# Supplementary Note: Interface Substitutions in a Minibinder against the Thioesterase THEM4

The target is acyl-coenzyme A thioesterase THEM4 from Nocardioidaceae, and the sequence shown may be one domain of it. Acyl-CoA thioesterases cleave the thioester bond that joins an acyl group to coenzyme A. The binder is a 73-residue minibinder. Structures and outcomes here are all computed; no binding has been measured. Each mutant is built on the incumbent, the best design so far, and replaces it only by outperforming it in silico.

Target sequence: MHRFDPRQEGAPGITHGGLVAAAFDDLFGFLLYRVGELAVTRSLTVEYLRPVLLRTDYEFSAHVRDRSGRRLHVEAAALDADDSPVATAHATFVVVDVEHFEQGNPVGRS

Starting design, the first incumbent: MNNERVTMESLRREFVQEVLKVAKDKGLSKSDEKMILDFIFFYLDNNPFFSFFDLLFKLQRLIKELLERQKNQ

Folding the sequences together gives this model.
């Protein structure tokens, strides 16, 4: 479960949309680490279906939809307690070589 | 590659396990592994504005420092 902090407020009682998008982007970061790829965000699209409330538990989950060359297409959703989507996301990531992150990856898997 | 839908909690658990495996494979002690584990949970619990790549960068620095201390023994 994931819960947004009152410091992430946009409209009264509602999470700032940009921070919901950041939560999806970070979720995709963990997903791509799982599949062993270093990649950067090319595009991120978020659908805000209902208000994402502060101090409320949501289940965030994601999967890789497909891969086309160096592009990874991923999808995610945030579900409320009734398993109904409050927001969804899809993104394209571009796989990069380890050399682009020579200073950075402490936990390479290959 | 598995296209199965995975929760954030499962992905975070898997991430922690893989980071600790890398640390062990590099020869770090159990005490160092605990330090790394404590850092990850502190970072995630206390940073509502975190970036995944910022977390990776900080972990790289921590592991590098721990390995350097081990060399100096």
């Amino acid at each position: 479960m994931h819960r947004f902090d009152p410091r992430q407020e946009g409209a009264p009682g509602i999470t700032h949309g940009g921070l919901v998008a950041a939560a999806f982007d970070d979720l995709f970061g963990f997903l791509l680490y799982r599949v062993g790829e270093l990649a950067v965000t090319r595009s991120l699209t978020v659908e805000y279906l209902r208000p994402v409330l502060l101090r409320t538990d949501y289940e965030f989950s994601a999967h890789v939809r497909d891969r086309s060359g160096r592009r990874l297409h991923v999808e995610a959703a945030a579900l409320d307690a009734d398993d109904s989507p409050v927001a969804t996301a899809h993104a394209t990531f571009v796989v990069v070589d380890v050399e682009h992150f020579e200073q950075g990856n402490p936990v390479g898997r290959s | 590659m598995n296209n199965e839908r995975v929760t954030m909690e499962s992905l975070r658990r898997e991430f922690v396990q893989e980071v600790l495996k890398v640390a062990k494979d590099k020869g770090l002690s159990k005490s160092d592994e605990k330090m790394i584990l404590d850092f990850i949970f502190f970072y995630l619990d206390n940073n509502p504005f975190f970036s995944f790549f910022d977390l990776l960068f900080k972990l790289q620095r921590l592991i590098k420092e721990l390995l350097e201390r081990q060399k100096n023994q």

The site centers on a target helix that includes Leu19, Asp26, Phe30, Tyr33 and Arg34. Beside it runs a strand from Glu59 to Arg67, and loops near Gln8, Leu38 and Val107 complete the surface. In the starting design, binder residues 5 to 7 follow the strand, helix 1 crosses the target helix, and the loop at 48 to 50 leads into helix 3, which covers Asp26 to Tyr33.

## Helix 1 and the Phe49–Phe53 aromatic cluster

The mutant T7F/K26S/L44I is predicted to destabilize the complex strongly. In the incumbent, Thr7 sits in the N-terminal loop against target Glu59, Lys26 has no steady target contact, and Leu44 only grazes Phe30. The mutant has no reliably modelled interface to compare. Phenylalanine may be too bulky and nonpolar beside Glu59, but the three effects are not separated.

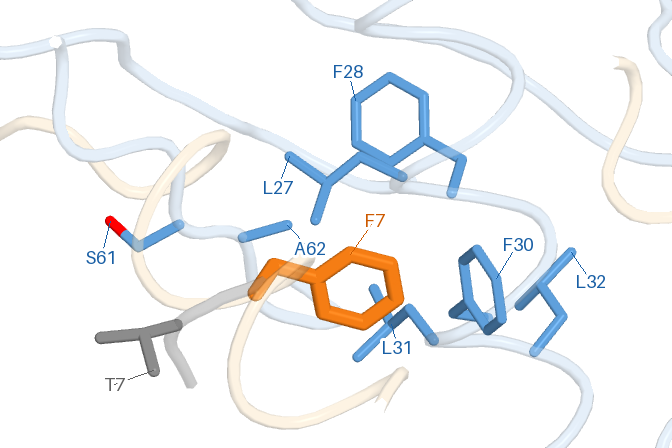
Close-up of T7F laid onto the earlier design's pose, with the old side chain gray, the new one orange and target residues including Leu27, Phe30 and Ala62 blue. These views use one predicted model apiece and draw its polar contacts as dashes; a bond that most other predictions lack is treated as absent in the text.

E18W/F49L/I63S underperforms by a wide margin in silico. Glu18, on helix 1, touches target Tyr33 and forms a salt bridge with Arg109; Phe49, in the loop before helix 3, covers Gln8 and Leu19; Ile63 makes slight contact with Val107. The new contacts cannot be read with confidence. Tryptophan cannot keep the salt bridge, a plausible part of the loss.

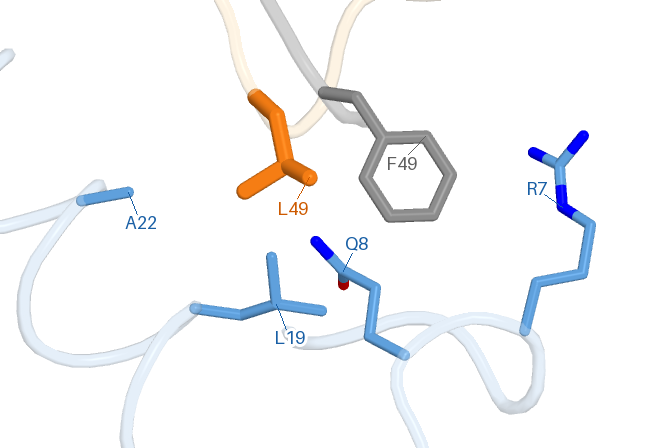
Close-up of F49L with target residues Arg7, Gln8, Leu19 and Ala22.

With F49Y/F52L/L59I, the complex is predicted to be destabilized. Tyr49 keeps Leu19 and reaches Ala22 but gives up Gln8. At the start of helix 3, Phe52 donates its backbone to a hydrogen bond with Asp26 and lies against Gly29, Phe30 and Tyr33; Leu52 retains only Gly29 and Phe30. Ile59 gains contact with Pro106. Losing an aromatic ring beside Phe30 and Tyr33 probably costs more than Ile59 returns.

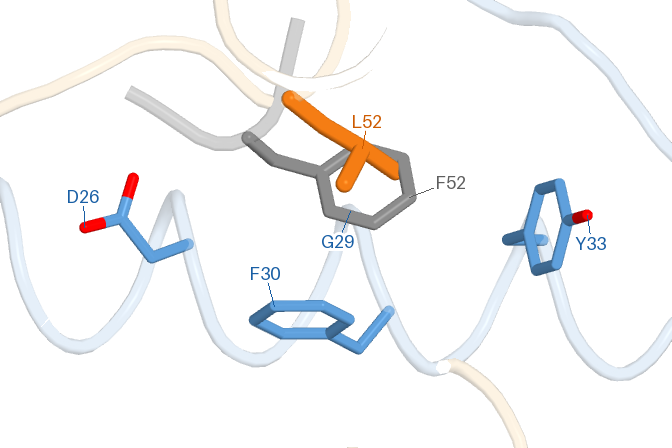
Close-up of F52L with target residues Asp26, Gly29, Phe30 and Tyr33.

F49K/F52S/F53L also underperforms in silico. Lys49 holds Leu19 but not Gln8, and Ser52 is left with Gly29 alone, without the Asp26 hydrogen bond. Leu53 settles against Leu38, where Phe53 had only slight contact with Ala39 and Phe101. Serine is likely too small and polar to fill the space of Phe52.

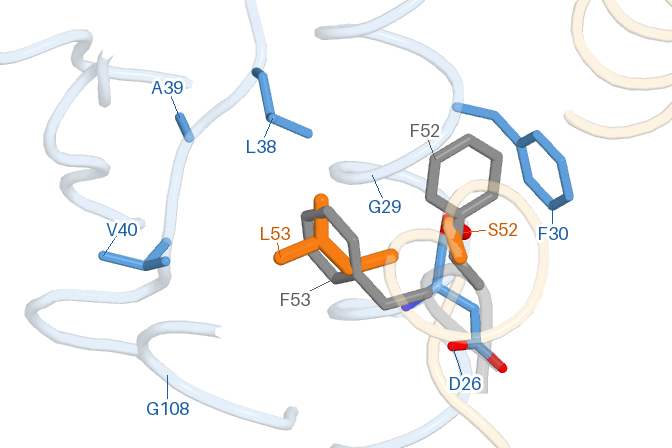
Close-up of F52S and F53L with target residues Asp26, Phe30, Leu38 and Val40.

L11V/E14Q/F15W, three substitutions on helix 1, is predicted to be strongly destabilizing. Leu11 normally spans Phe30, Leu31 and Arg34, Glu14 pairs with Arg34 in a salt bridge, and Phe15 rests on Phe30 and Tyr33. No dependable interface is modelled for the mutant. Glutamine's lack of charge would remove the salt bridge, though the other two changes may matter as much.

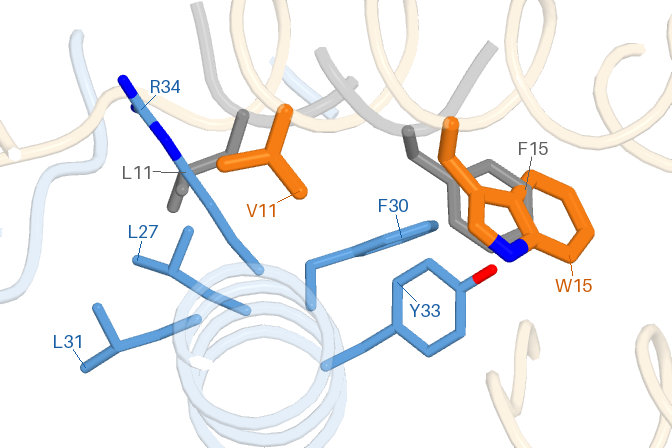
Close-up of L11V and F15W with target residues Phe30, Leu31, Tyr33 and Arg34.

## The N-terminal loop and the Tyr33–Arg34 patch

N2E/R5I/F57M outperforms the incumbent in silico and takes its place. Asn2 had scarcely met Arg34; Glu2 now contacts Val35 and Val64, shares a backbone hydrogen bond with Val64 and forms a salt bridge with Arg67. Ile5 keeps His63 but not Ser61, while residue 57 loses a faint contact with Gly104. Nearby, binder Glu4 gains a salt bridge with Arg34. Opposite charges at Glu2 and Arg67 offer a likely reason, though the gain belongs to the set.

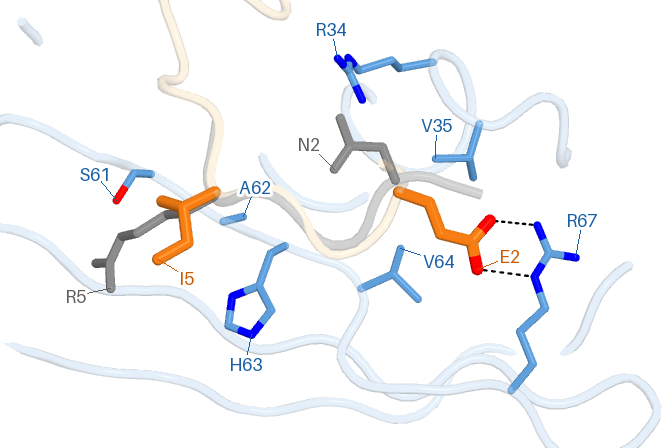
Close-up of N2E and R5I with target residues Arg34, Val64 and Arg67.

I5V/E14D/F15Y underperforms against this new incumbent. The direct contacts change little: Val5 still meets His63, Asp14 keeps its salt bridge with Arg34, and Tyr15 remains on Phe30 and Tyr33. Glu4, however, loses its salt bridge with Arg34. Valine and aspartate are each shorter than what they replace, which may loosen the fit, but the contacts do not settle the cause.

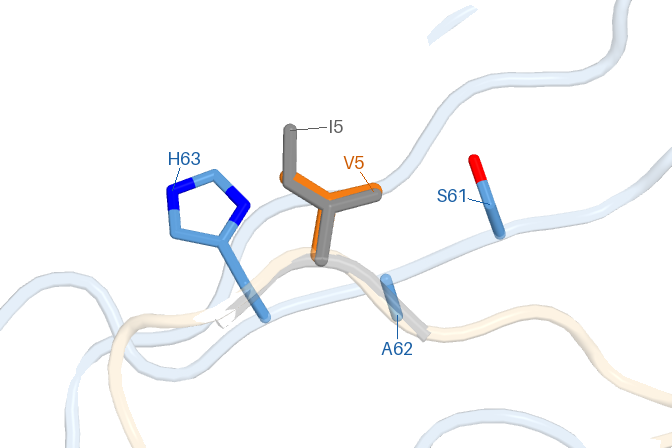
Close-up of I5V with target residues Ser61, Ala62 and His63.

R12Q/E14S/V19K is predicted to stabilize the complex and becomes the incumbent. On helix 1, Gln12 stays against Phe30, Ser14 scarcely meets Arg34 where Glu14 had a salt bridge, and Lys19 trades Val107 for a hydrogen bond to Tyr33. Binder Ser10 now hydrogen-bonds to Arg34, and Glu18 to Tyr33, but the Glu4 salt bridge is gone. The new polar contacts may offset the lost charge pairs; which substitution helps is unresolved.

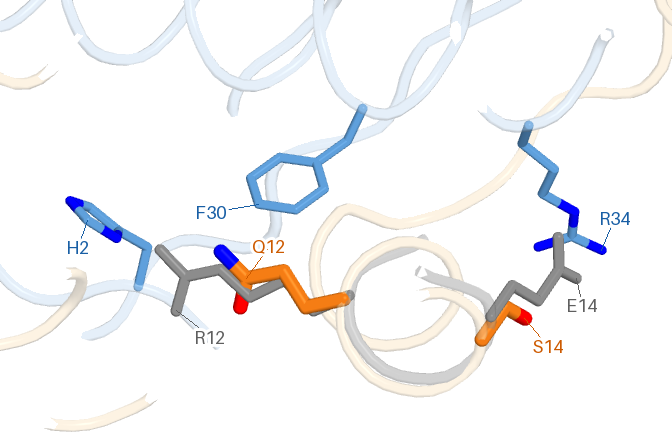
Close-up of R12Q and E14S with target residues His2, Phe30 and Arg34.

E18M/F53M outperforms in silico and is carried forward in turn. Met18 gives up Glu18's hydrogen bond to Tyr33 but lies across both Tyr33 and Arg34. Met53 keeps Leu38 and adds Phe101, releasing Ala39 and Val40. Binder Val6 also reaches Arg34, and Met8 reaches Phe30. Methionine's nonpolar side chain probably suits the aromatic faces of Tyr33 and Phe101, though the two substitutions are not tested apart.

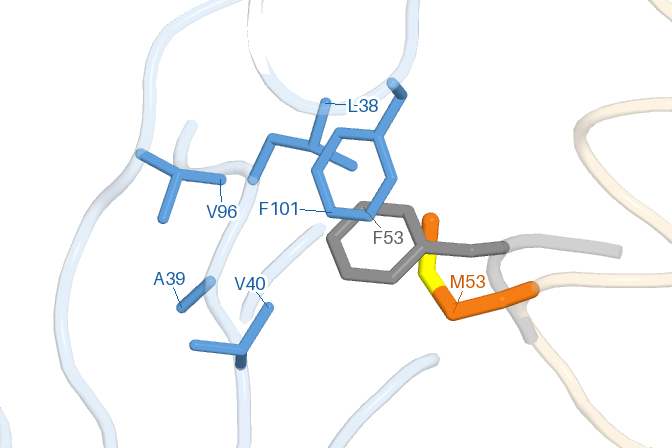
Close-up of F53M with target residues Leu38, Ala39, Val40 and Phe101.

## The strand edge and the Asp26–Tyr33 groove

V6W/F52L/M57E is predicted to destabilize the complex strongly. Trp6 keeps Arg34 and the backbone hydrogen bond with Ala62 and even adds Leu31. Leu52, by contrast, retains only Gly29, losing the Asp26 hydrogen bond and contact with Phe30 and Tyr33, and Glu57 touches nothing steadily. The binder shifts on the target, and Glu2 loses Val35 and its backbone bond with Val64. A large indole at position 6 may contribute to the shift.

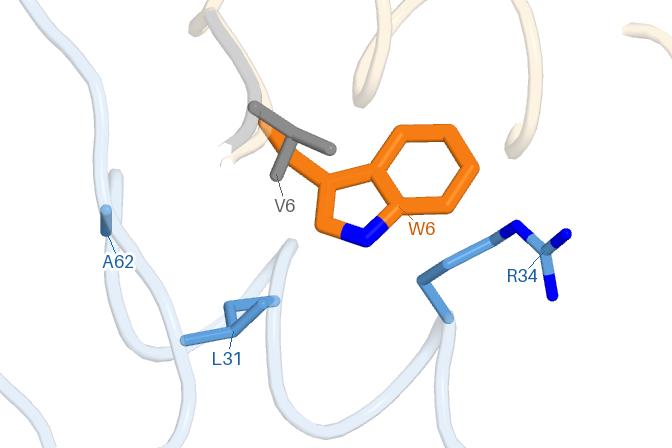
Close-up of V6W with target residues Leu31, Arg34 and Ala62.

N3G/F52S falls far behind the incumbent in silico. Asn3's side chain hydrogen-bonds to the backbone of Val64 and Arg65; Gly3, having no side chain, is left with a backbone bond to Val64. Ser52 touches only Gly29. The binder shifts again, and Glu2 and Val6 lose contacts. Both substitutions remove side-chain contacts, so the loss cannot be divided between them.

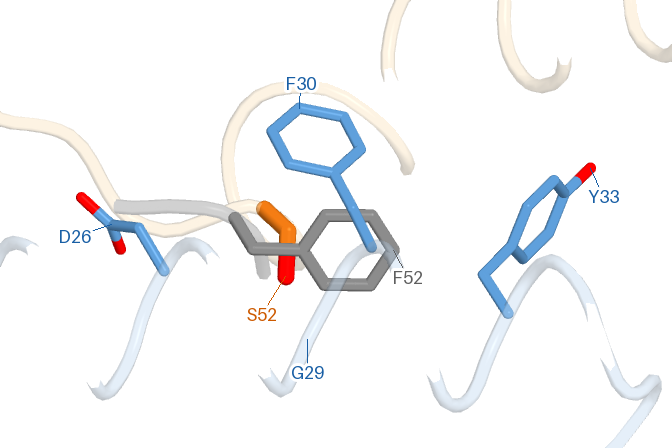
Close-up of F52S with target residues Asp26, Gly29, Phe30 and Tyr33.

V6L/M8R/M53G underperforms, though less severely. Leu6 preserves the contacts of Val6. Arg8 leaves Phe30 but gains His2, Phe60 and a hydrogen bond to the backbone of Ala23, while Gly53 abandons Leu38 and Phe101. The empty space at position 53 is a likely cost that Arg8's added contacts do not repay.

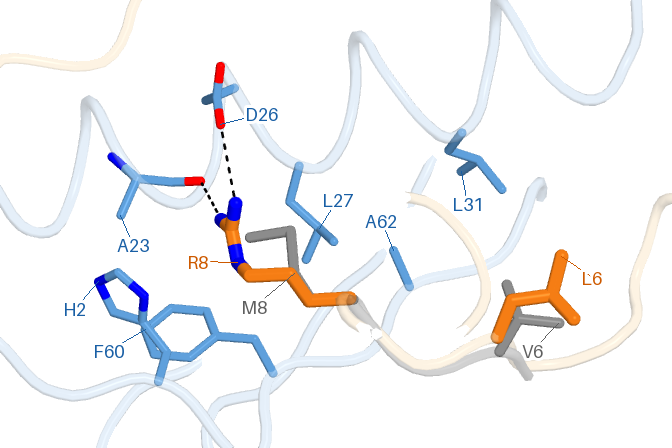
Close-up of V6L and M8R with target residues His2, Ala23, Leu27 and Ala62.

T7I/F52Y/L56Y is predicted to be strongly destabilizing. Thr7 meets Glu59, Phe52 holds the Asp26–Tyr33 groove, and Leu56, one helical turn along, rests on Tyr33. The mutant's interface is not modelled reliably. Tyrosine adds a polar hydroxyl at two largely nonpolar positions, a possible but unisolated reason.

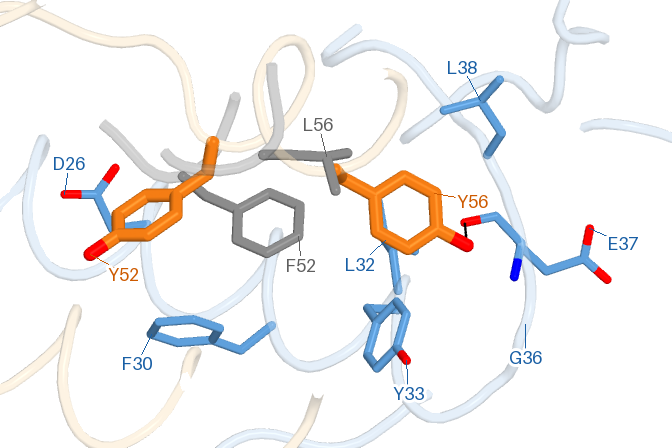
Close-up of F52Y and L56Y with target residues Asp26, Phe30, Tyr33 and Leu38.

E2Q/E4Q/F52D has a much poorer predicted outcome than the incumbent. Glu2 bridges to Arg67, Glu4 lies loosely near Ala62 and His63, and Phe52 fills its usual groove. Again no trustworthy interface emerges. Gln2 cannot form the salt bridge, and Asp52 would place a negative charge near target Asp26; either could plausibly hurt.

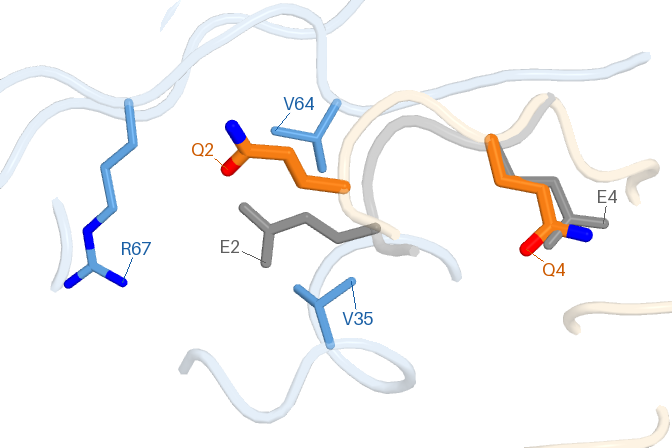
Close-up of E2Q and E4Q with target residues Val35, Val64 and Arg67.

F50I/F52S/L56F underperforms heavily in silico. Ile50 loses Phe30 and barely reaches Asp26. Ser52 keeps the backbone hydrogen bond to Asp26 and adds one from its side chain, yet loses Gly29 and Tyr33. Phe56 extends over Gly29, Phe30 and Tyr33. These gains do not rescue the prediction, perhaps because two aromatic side chains are missing from the groove.

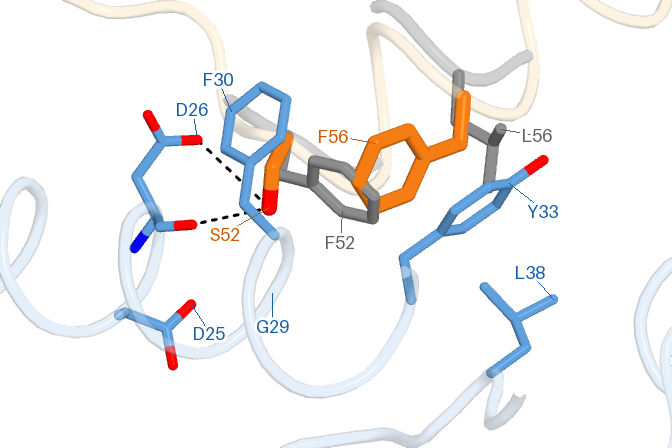
Close-up of F52S and L56F with target residues Asp26, Gly29, Phe30 and Tyr33.

## The Val107 edge, helix 3 and the helix 1 core

Q17E/Q60N performs about the same as the incumbent, which stays in place. Residue 17 has no steady target contact in either form. On helix 3, Gln60 touches Val107, whereas the shorter Asn60 only brushes Glu102. This contact appears to matter little to the prediction.

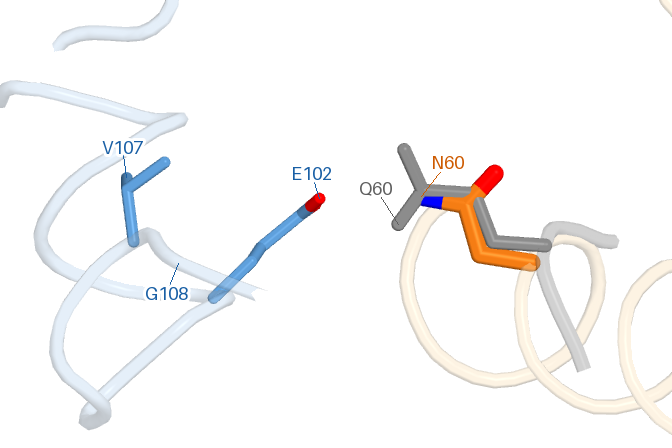
Close-up of Q60N with target residues Glu102, Val107 and Gly108.

F52S/K64R is predicted to destabilize the complex strongly. Ser52 retains the Asp26 hydrogen bond, Gly29 and Phe30 but loses Tyr33, and contacts from Val6, Ser14 and Lys19 also disappear. Lys64 had only slight contact with Val107, and Arg64 has none that is steady. Loss of the aromatic side chain is therefore the likelier cause.

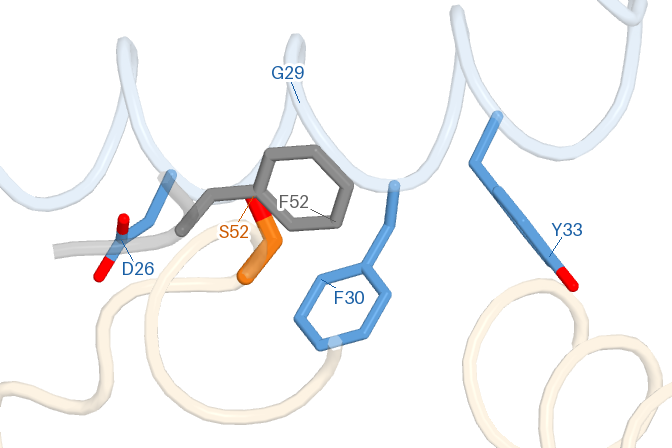
Close-up of F52S with target residues Asp26, Gly29, Phe30 and Tyr33.

T7S/L11A/S14Q underperforms in silico. Ser7 makes only loose contacts around Glu59, Ala11 keeps Phe30 but loses Leu31 and Arg34, and Gln14 matches Ser14's contacts. Glu4 regains a salt bridge with Arg34, yet Met8 leaves Phe30 and Met18 leaves Arg34. Alanine's small size probably leaves part of the helix 1 contact unfilled.

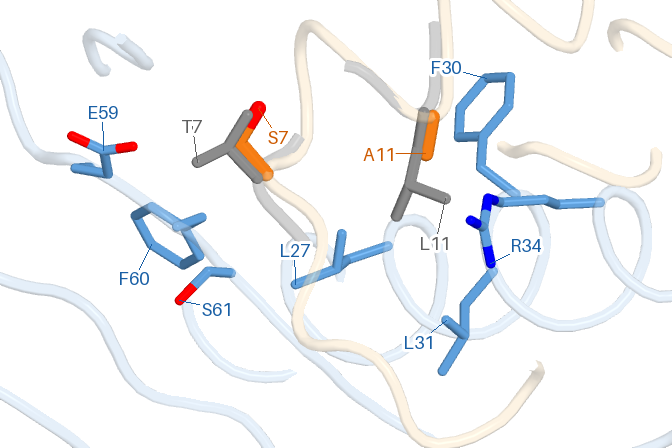
Close-up of T7S and L11A with target residues Phe30, Leu31, Arg34 and Glu59.

## What this target wants from a binder

The best design overall is the E18M/F53M mutant. It differs from the starting design by N2E, R5I, R12Q, E14S, E18M, V19K, F53M and F57M, and is predicted to be far better.

Best design: MENEIVTMESLQRSFVQMKLKVAKDKGLSKSDEKMILDFIFFYLDNNPFFSFMDLLMKLQRLIKELLERQKNQ

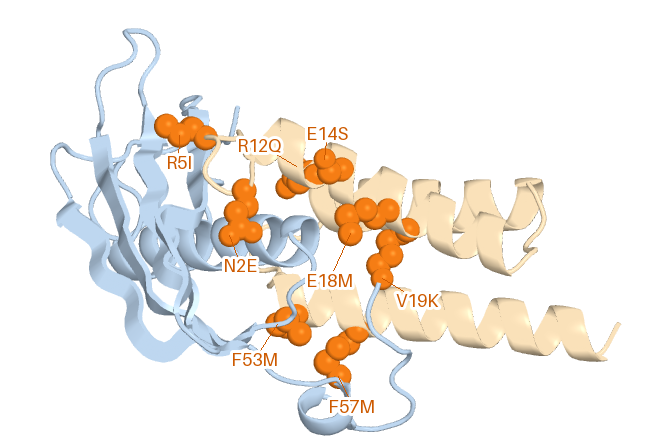
The whole complex, with the target pale blue, the binder pale orange and the side chains that differ from the starting design shown as orange spheres.

The predictions favor phenylalanine at position 52, against Asp26, Gly29, Phe30 and Tyr33. Leucine, serine, tyrosine and aspartate all accompany losses there, and serine loses even when the Asp26 hydrogen bond survives. Other substitutions were always present, but F52S/K64R comes closest to isolating the effect. Phe49, Leu11 and Phe15 also appear worth keeping, with less certainty, since their replacements were tested only in groups.

Along the strand, the predictions favor glutamate at position 2, facing Arg67, and isoleucine at position 5, near His63. Thr7 is best left alone: larger nonpolar residues and smaller serine all accompany losses. Methionine at positions 18 and 53 suits Tyr33, Arg34, Leu38 and Phe101 in the best design, whereas Trp18, Leu53 and Gly53 appear in weaker-scoring company. Serine at position 14 belongs to an improved set, so a salt bridge to Arg34 from that position is not essential in the model.

What to avoid, on these predictions, is emptying the Phe52 groove, placing negative charge near Asp26, or trimming Leu11. Positions 17 and 60 seem more tolerant, at least for the one pair of substitutions tried.